Mutating a nanobody against a YwqK family antitoxin

The target is the YwqK family antitoxin of Helicobacter sp. MIT 11-5569.

Target sequence: MMRVKFIYCLGIISVMAGCSSHIEEAKTMESYDNKQVEIPCKISKYGIEKEYHSNGKLKAEIGYNAKHQRHGATKVYYENGNLESLFCYQNGEPQGGKRYYESGALRMEVEFSNDNTKSFQKYYYENGNLKMERPLTKDGNKSWVINGILKEYNENGELKTATQYIMGEKQVK

Starting nanobody, numbered sequentially along the chain: QVQLVETGGGLVQPGGSLRLSCTASGFALSFYDTTWYRQAPGKQRELVAVIEAFGISTNYTDSVRGRFTISRDNTKNMVYLQMNSLKPEDTAVYYCNVSYSNSWGQGTQVTVSS

All structures and outcomes here come from computation, and none from measurement.

Step 1. The starting nanobody is the first parent. Mutating F to L at position 31 (CDR1) and Y to D at 100 (CDR3) is predicted to weaken binding greatly. The parent's F31 packs against target F112, S119, Q121, L136 and W144, and its Y100 against target S143. The variant has no reliable pose, but leucine may underfill the space that the ring occupies.

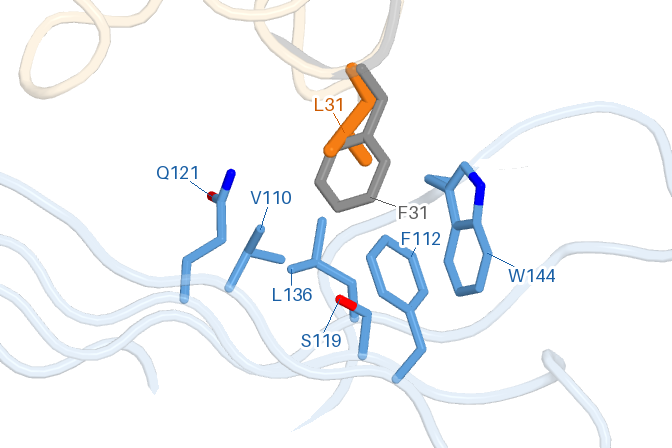
F to L at 31, overlaid on the parent's pose, with the old side chain gray, the new one orange and target residues, including F112, L136 and W144, blue. Throughout, dashed lines are the polar contacts of just the one model drawn; the description keeps to bonds found in a majority of the models.

Step 2. With Y to F at position 32 (CDR1) and F to M at 54 (CDR2), the nanobody is predicted to bind worse. Phenylalanine lacks the hydroxyl through which Y32 hydrogen-bonds to the backbone of target W144, while flexible methionine replaces a ring resting on target F87 and P94. Either could matter, and the variant's placement is uncertain.

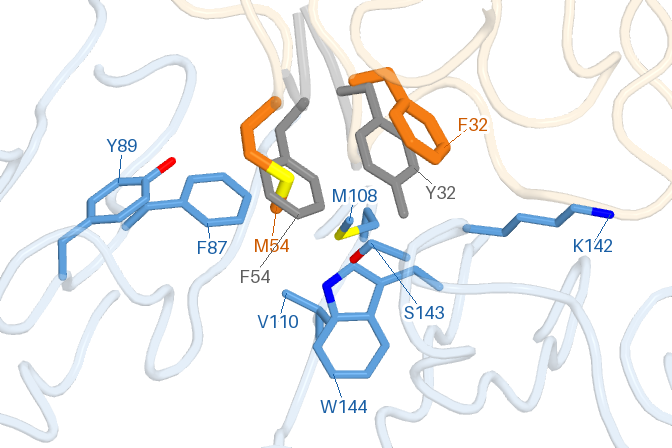
F to M at 54 and Y to F at 32, with target F87, Y89, S143 and W144.

Step 3. A to T at position 28 (CDR1), Y to F at 32 and S to I at 57 (CDR2) give a large predicted loss. The parent's A28 pairs backbone to backbone with target W144, and its S57 only grazes target E51. Threonine's branch might crowd that pairing, and the hydroxyl at 32 is missing again, though no dependable model shows the cause.

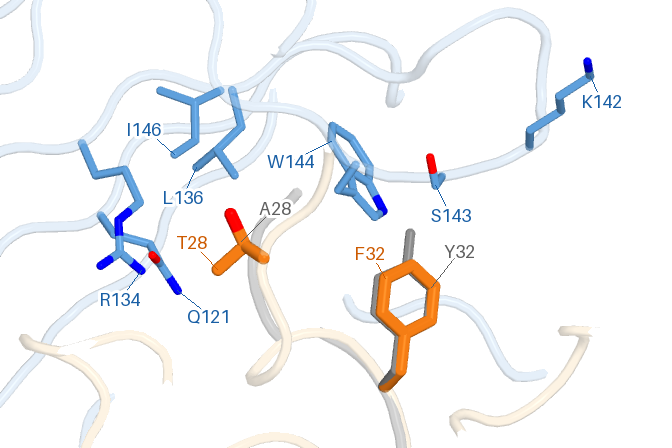
A to T at 28 and Y to F at 32, overlaid on the parent's pose near target Q121, S143 and W144.

Step 4. The calculation disfavors Y to Q at position 32, E to Y at 52 (CDR2) and Y to T at 100. Both of the nanobody rings lying against target S143 are removed, along with the charge that lets E52 form a salt bridge to target R70. Where the new side chains settle is unresolved.

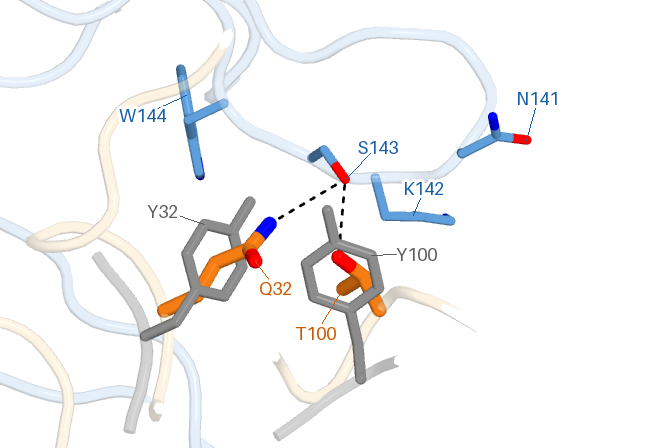
Y to Q at 32 and Y to T at 100, with target K142, S143 and W144.

Step 5. G to W at position 26 and S to L at 30, both in CDR1, together with F to L at 54, are predicted to bind much worse. Bulky tryptophan replaces a glycine that skims target V145, I146 and G168. Leucine cannot make S30's hydrogen bond to target Q121, and position 54 loses its ring. Lacking a trustworthy pose, these effects cannot be separated.

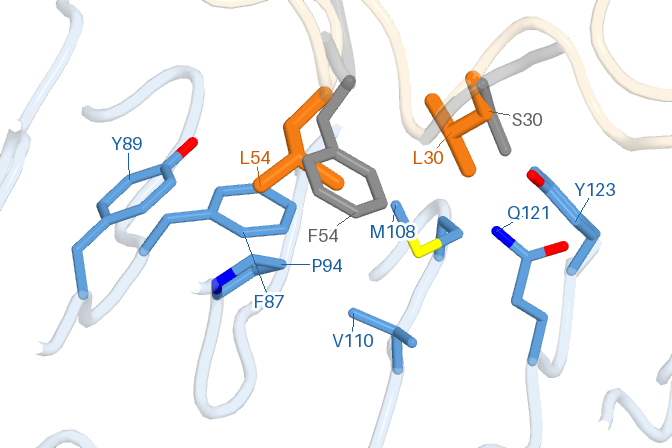
F to L at 54 and S to L at 30, overlaid on the parent's pose near target F87, P94, M108 and Q121.

Step 6. Changing S to K at position 30, F to Y at 31 and Y to T at 100 brings a predicted loss. A long, charged side chain replaces the serine bonded to target Q121, and the ring at 31 acquires a hydroxyl, which may be awkward to bury near target F112 and L136. This is conjecture, since the variant is not placed with confidence.

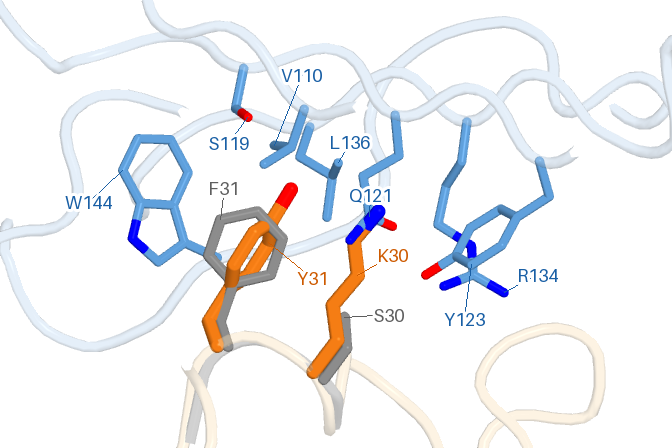
F to Y at 31 and S to K at 30, overlaid on the parent's pose near target Q121, L136 and W144.

Step 7. A to T at position 28 with F to R at 54 is strongly disfavored by the calculation. No clear binding arrangement emerges. Charged arginine is plausibly a poor substitute for phenylalanine on the nonpolar surface of target F87 and P94, although threonine beside the backbone pairing with target W144 may share the blame.

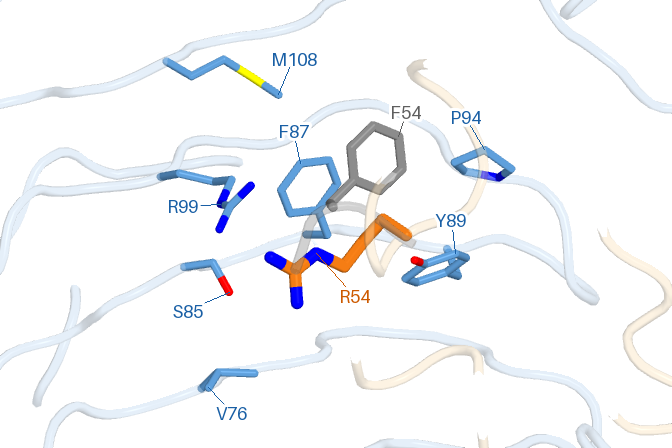
F to R at 54, with target F87, Y89, P94 and R99.

Step 8. F to Y at position 27 (CDR1), F to W at 31 and F to Y at 54 are predicted to weaken binding sharply. The parent's F27 leans on target V145, while F31 and F54 occupy largely hydrophobic patches. All three stay aromatic, yet the pose becomes uncertain, suggesting that added size or polarity is unwelcome at one or more of them.

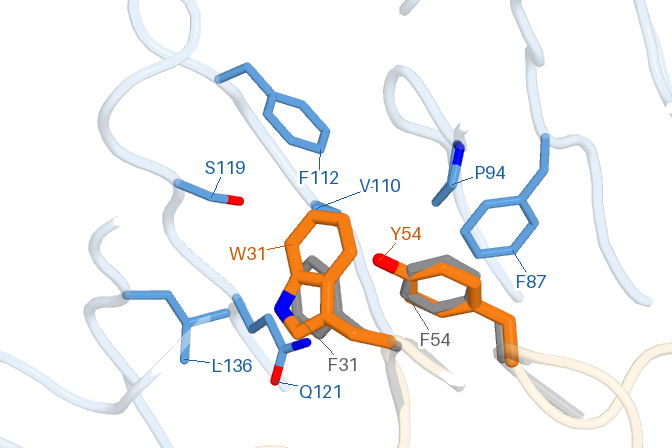
F to W at 31 and F to Y at 54, with target F87, P94, F112 and L136.

Step 9. S to L at position 30, G to N at 55 (CDR2) and S to I at 57 are predicted to strengthen binding. L30 trades the hydrogen bond to target Q121 for packing on target M108. N55 hydrogen-bonds to target Y89, where glycine merely brushed target E84 and R99, and I57 finds hydrophobic partners in target I62 and V76. The pose shifts: nanobody F54 reaches target F112, I56 meets target E84, and framework T75 makes a backbone hydrogen bond to target R134, while F31 leaves target Q121. L30 and I57 each appeared in a losing variant, so the combination evidently matters. This design becomes the parent.

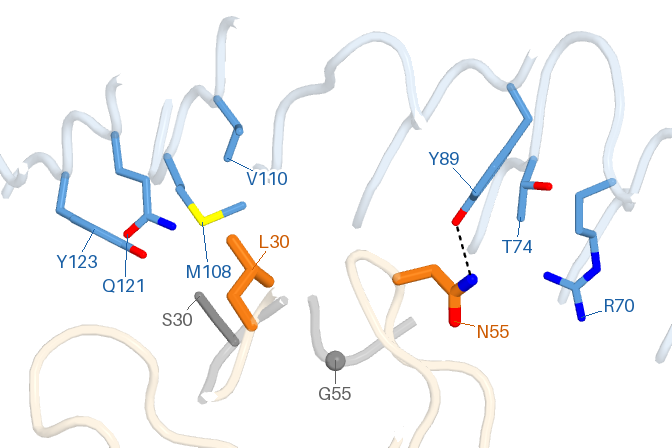
S to L at 30 and G to N at 55, with target Y89, M108 and Q121.

Step 10. A large predicted loss follows A to D at position 53 (CDR2), F to S at 54 and I to K at 57. Aspartate replaces an alanine at the edge of target Y89, serine removes the ring from target F87, P94 and F112, and lysine puts a charge where isoleucine met target I62 and V76. The pose is unreliable, but lost hydrophobic packing is a likely cause.

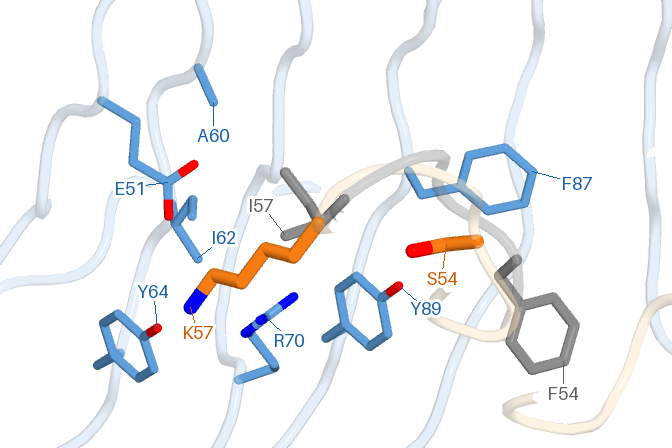
F to S at 54 and I to K at 57, overlaid on the parent's pose near target I62, F87 and Y89.

Step 11. With G to I at position 26, F to I at 31 and Y to E at 32, the nanobody is predicted to bind far worse. The parent's G26 now makes a backbone hydrogen bond with target I146, which a bulky side chain might disturb. The rings at 31 and 32, both touching target W144, are also gone, and the variant finds no convincing position.

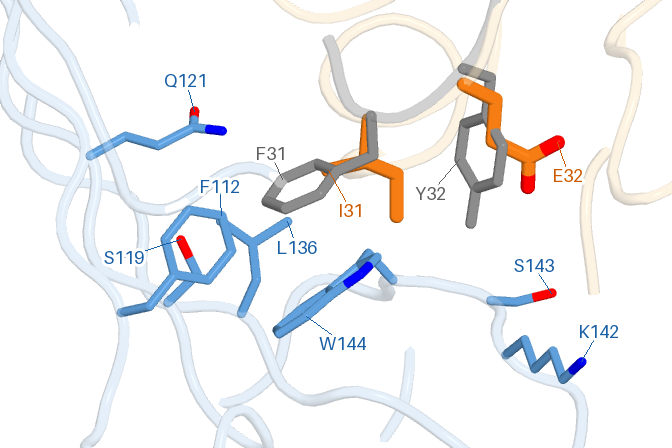
F to I at 31 and Y to E at 32, overlaid on the parent's pose near target F112, S143 and W144.

Step 12. The calculation heavily disfavors F to V at position 27, Y to H at 32 and F to H at 54. Valine offers target V145 less surface. Histidine is probably too short to reproduce Y32's bond to target W144 and too polar for the patch around target F87. No firm pose is available to check these ideas.

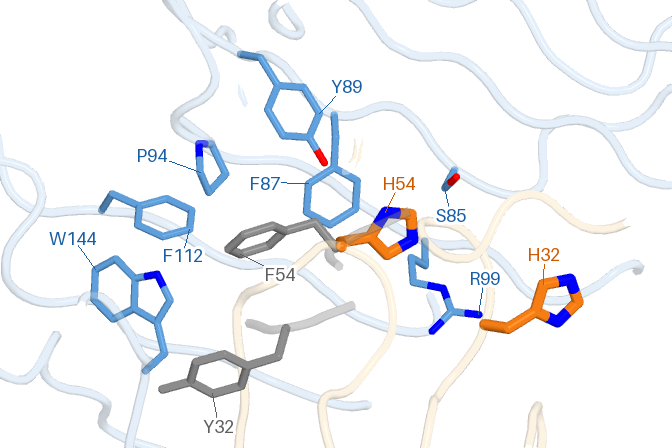
F to H at 54 and Y to H at 32, with target F87, P94, F112 and W144.

Step 13. Y to F at position 32 and T to N at 34 (CDR1) are predicted to weaken binding substantially. F32 still packs on target S143 and also touches target K142, but the hydrogen bond to the backbone of target W144 disappears. Neither residue at 34 makes steady contact with the target, so the missing hydroxyl is the likelier explanation.

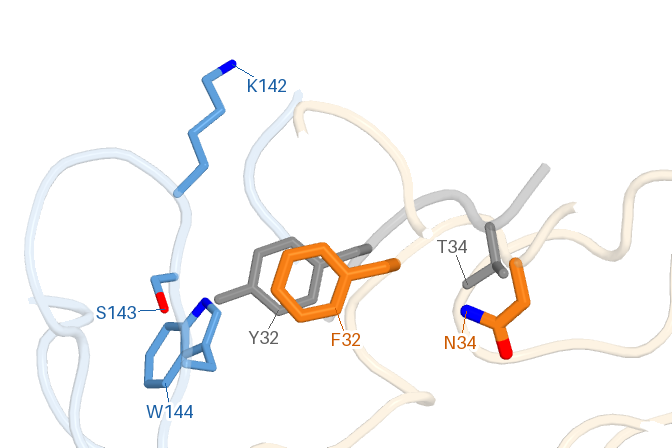
Y to F at 32 and T to N at 34, with target K142, S143 and W144.

Step 14. F to K at position 31, N to G at 55 and I to S at 57 produce a large predicted loss. The last two restore the starting residues, giving up the side chains that met target Y89, I62 and V76. Lysine brings a charge to the patch around target F112 and L136, presumably at further cost, and the complex cannot be modelled reliably.

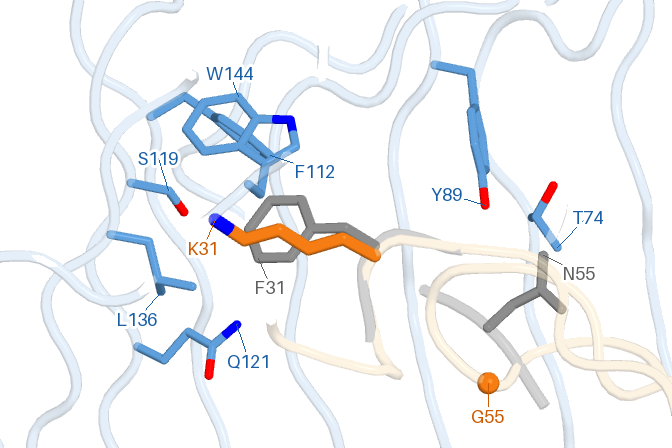
F to K at 31 and N to G at 55, overlaid on the parent's pose near target Y89, F112 and W144.

Step 15. A to S at position 28 and I to P at 56 (CDR2) are favored by the calculation. S28 keeps the backbone pairing with target W144 and adds a hydrogen bond to target Q121, without threonine's extra methyl. P56 retains isoleucine's contacts with target V76 and E84, adds target S85 and R99, and may stiffen the loop. Nanobody N55 gains a hydrogen bond to target S85, although nanobody R72 comes close to the like-charged target R99. Both mutations pass into the new parent.

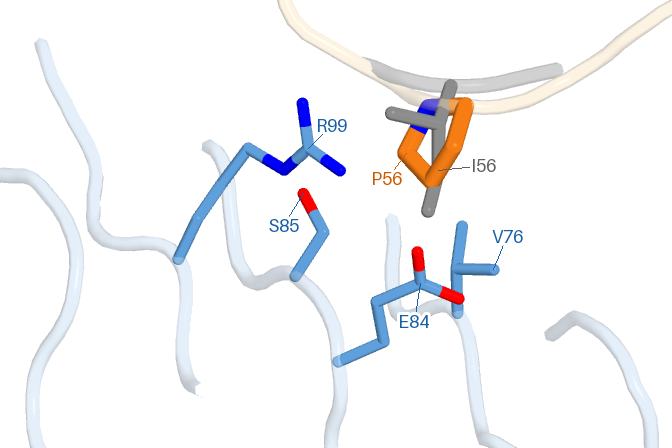
I to P at 56, with target V76, E84, S85 and R99.

Step 16. F to Y at position 27, T to N at 34 and E to D at 52 yield a predicted gain, and all are kept. Y27 still packs on target V145, the shorter D52 preserves the salt bridge to target R70, and N34 has no steady target contact. These unchanged partners do not explain the gain. N34's presence here does reinforce the suspicion that step 13 suffered from losing the hydroxyl at 32.

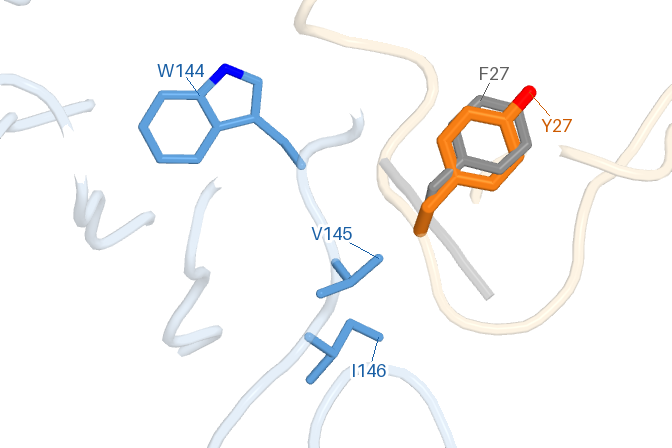
F to Y at 27, with target W144, V145 and I146.

The best design combines steps 9, 15 and 16. It has a confidently modelled interface and is predicted to bind far better than the starting nanobody.

Final sequence: QVQLVETGGGLVQPGGSLRLSCTASGYSLLFYDNTWYRQAPGKQRELVAVIDAFNPITNYTDSVRGRFTISRDNTKNMVYLQMNSLKPEDTAVYYCNVSYSNSWGQGTQVTVSS

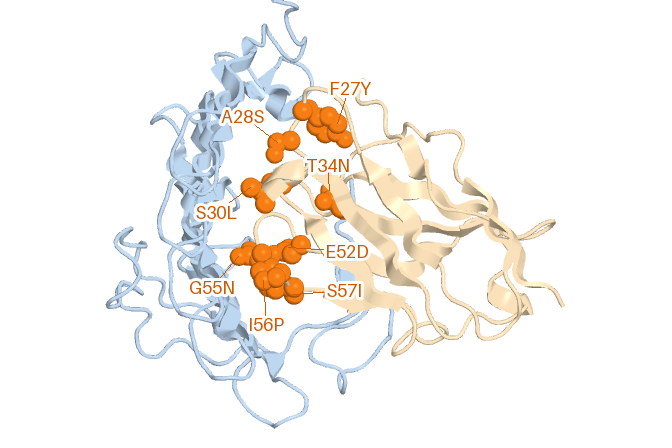
The final complex, with the target pale blue, the nanobody pale orange and side chains that differ from the start as orange spheres.

Against this target, the predictions favor an interface carried by CDR1 and CDR2. In CDR1, G26 and S28 pair with the backbone of target I146 and W144, and the serine also bonds to target Q121. An aromatic ring at 27 covers target V145, L30 meets target M108, F31 fills the patch around target F112, L136 and W144, and Y32 offers its hydroxyl to the target backbone.

In CDR2, they favor an acid at 52 for target R70, phenylalanine at 54 for target F87, P94 and F112, and asparagine at 55 to bond with target S85 and Y89. Compact P56 and hydrophobic I57 flank target V76. Framework N74 and T75, never mutated, add contacts around target Y123 and R134.

The predictions argue against replacing F31, Y32 or F54, even with similar rings, and against bulk at 26, threonine at 28 or charge on the hydrophobic patches. Because every step changes several residues, these preferences are inferred from combinations.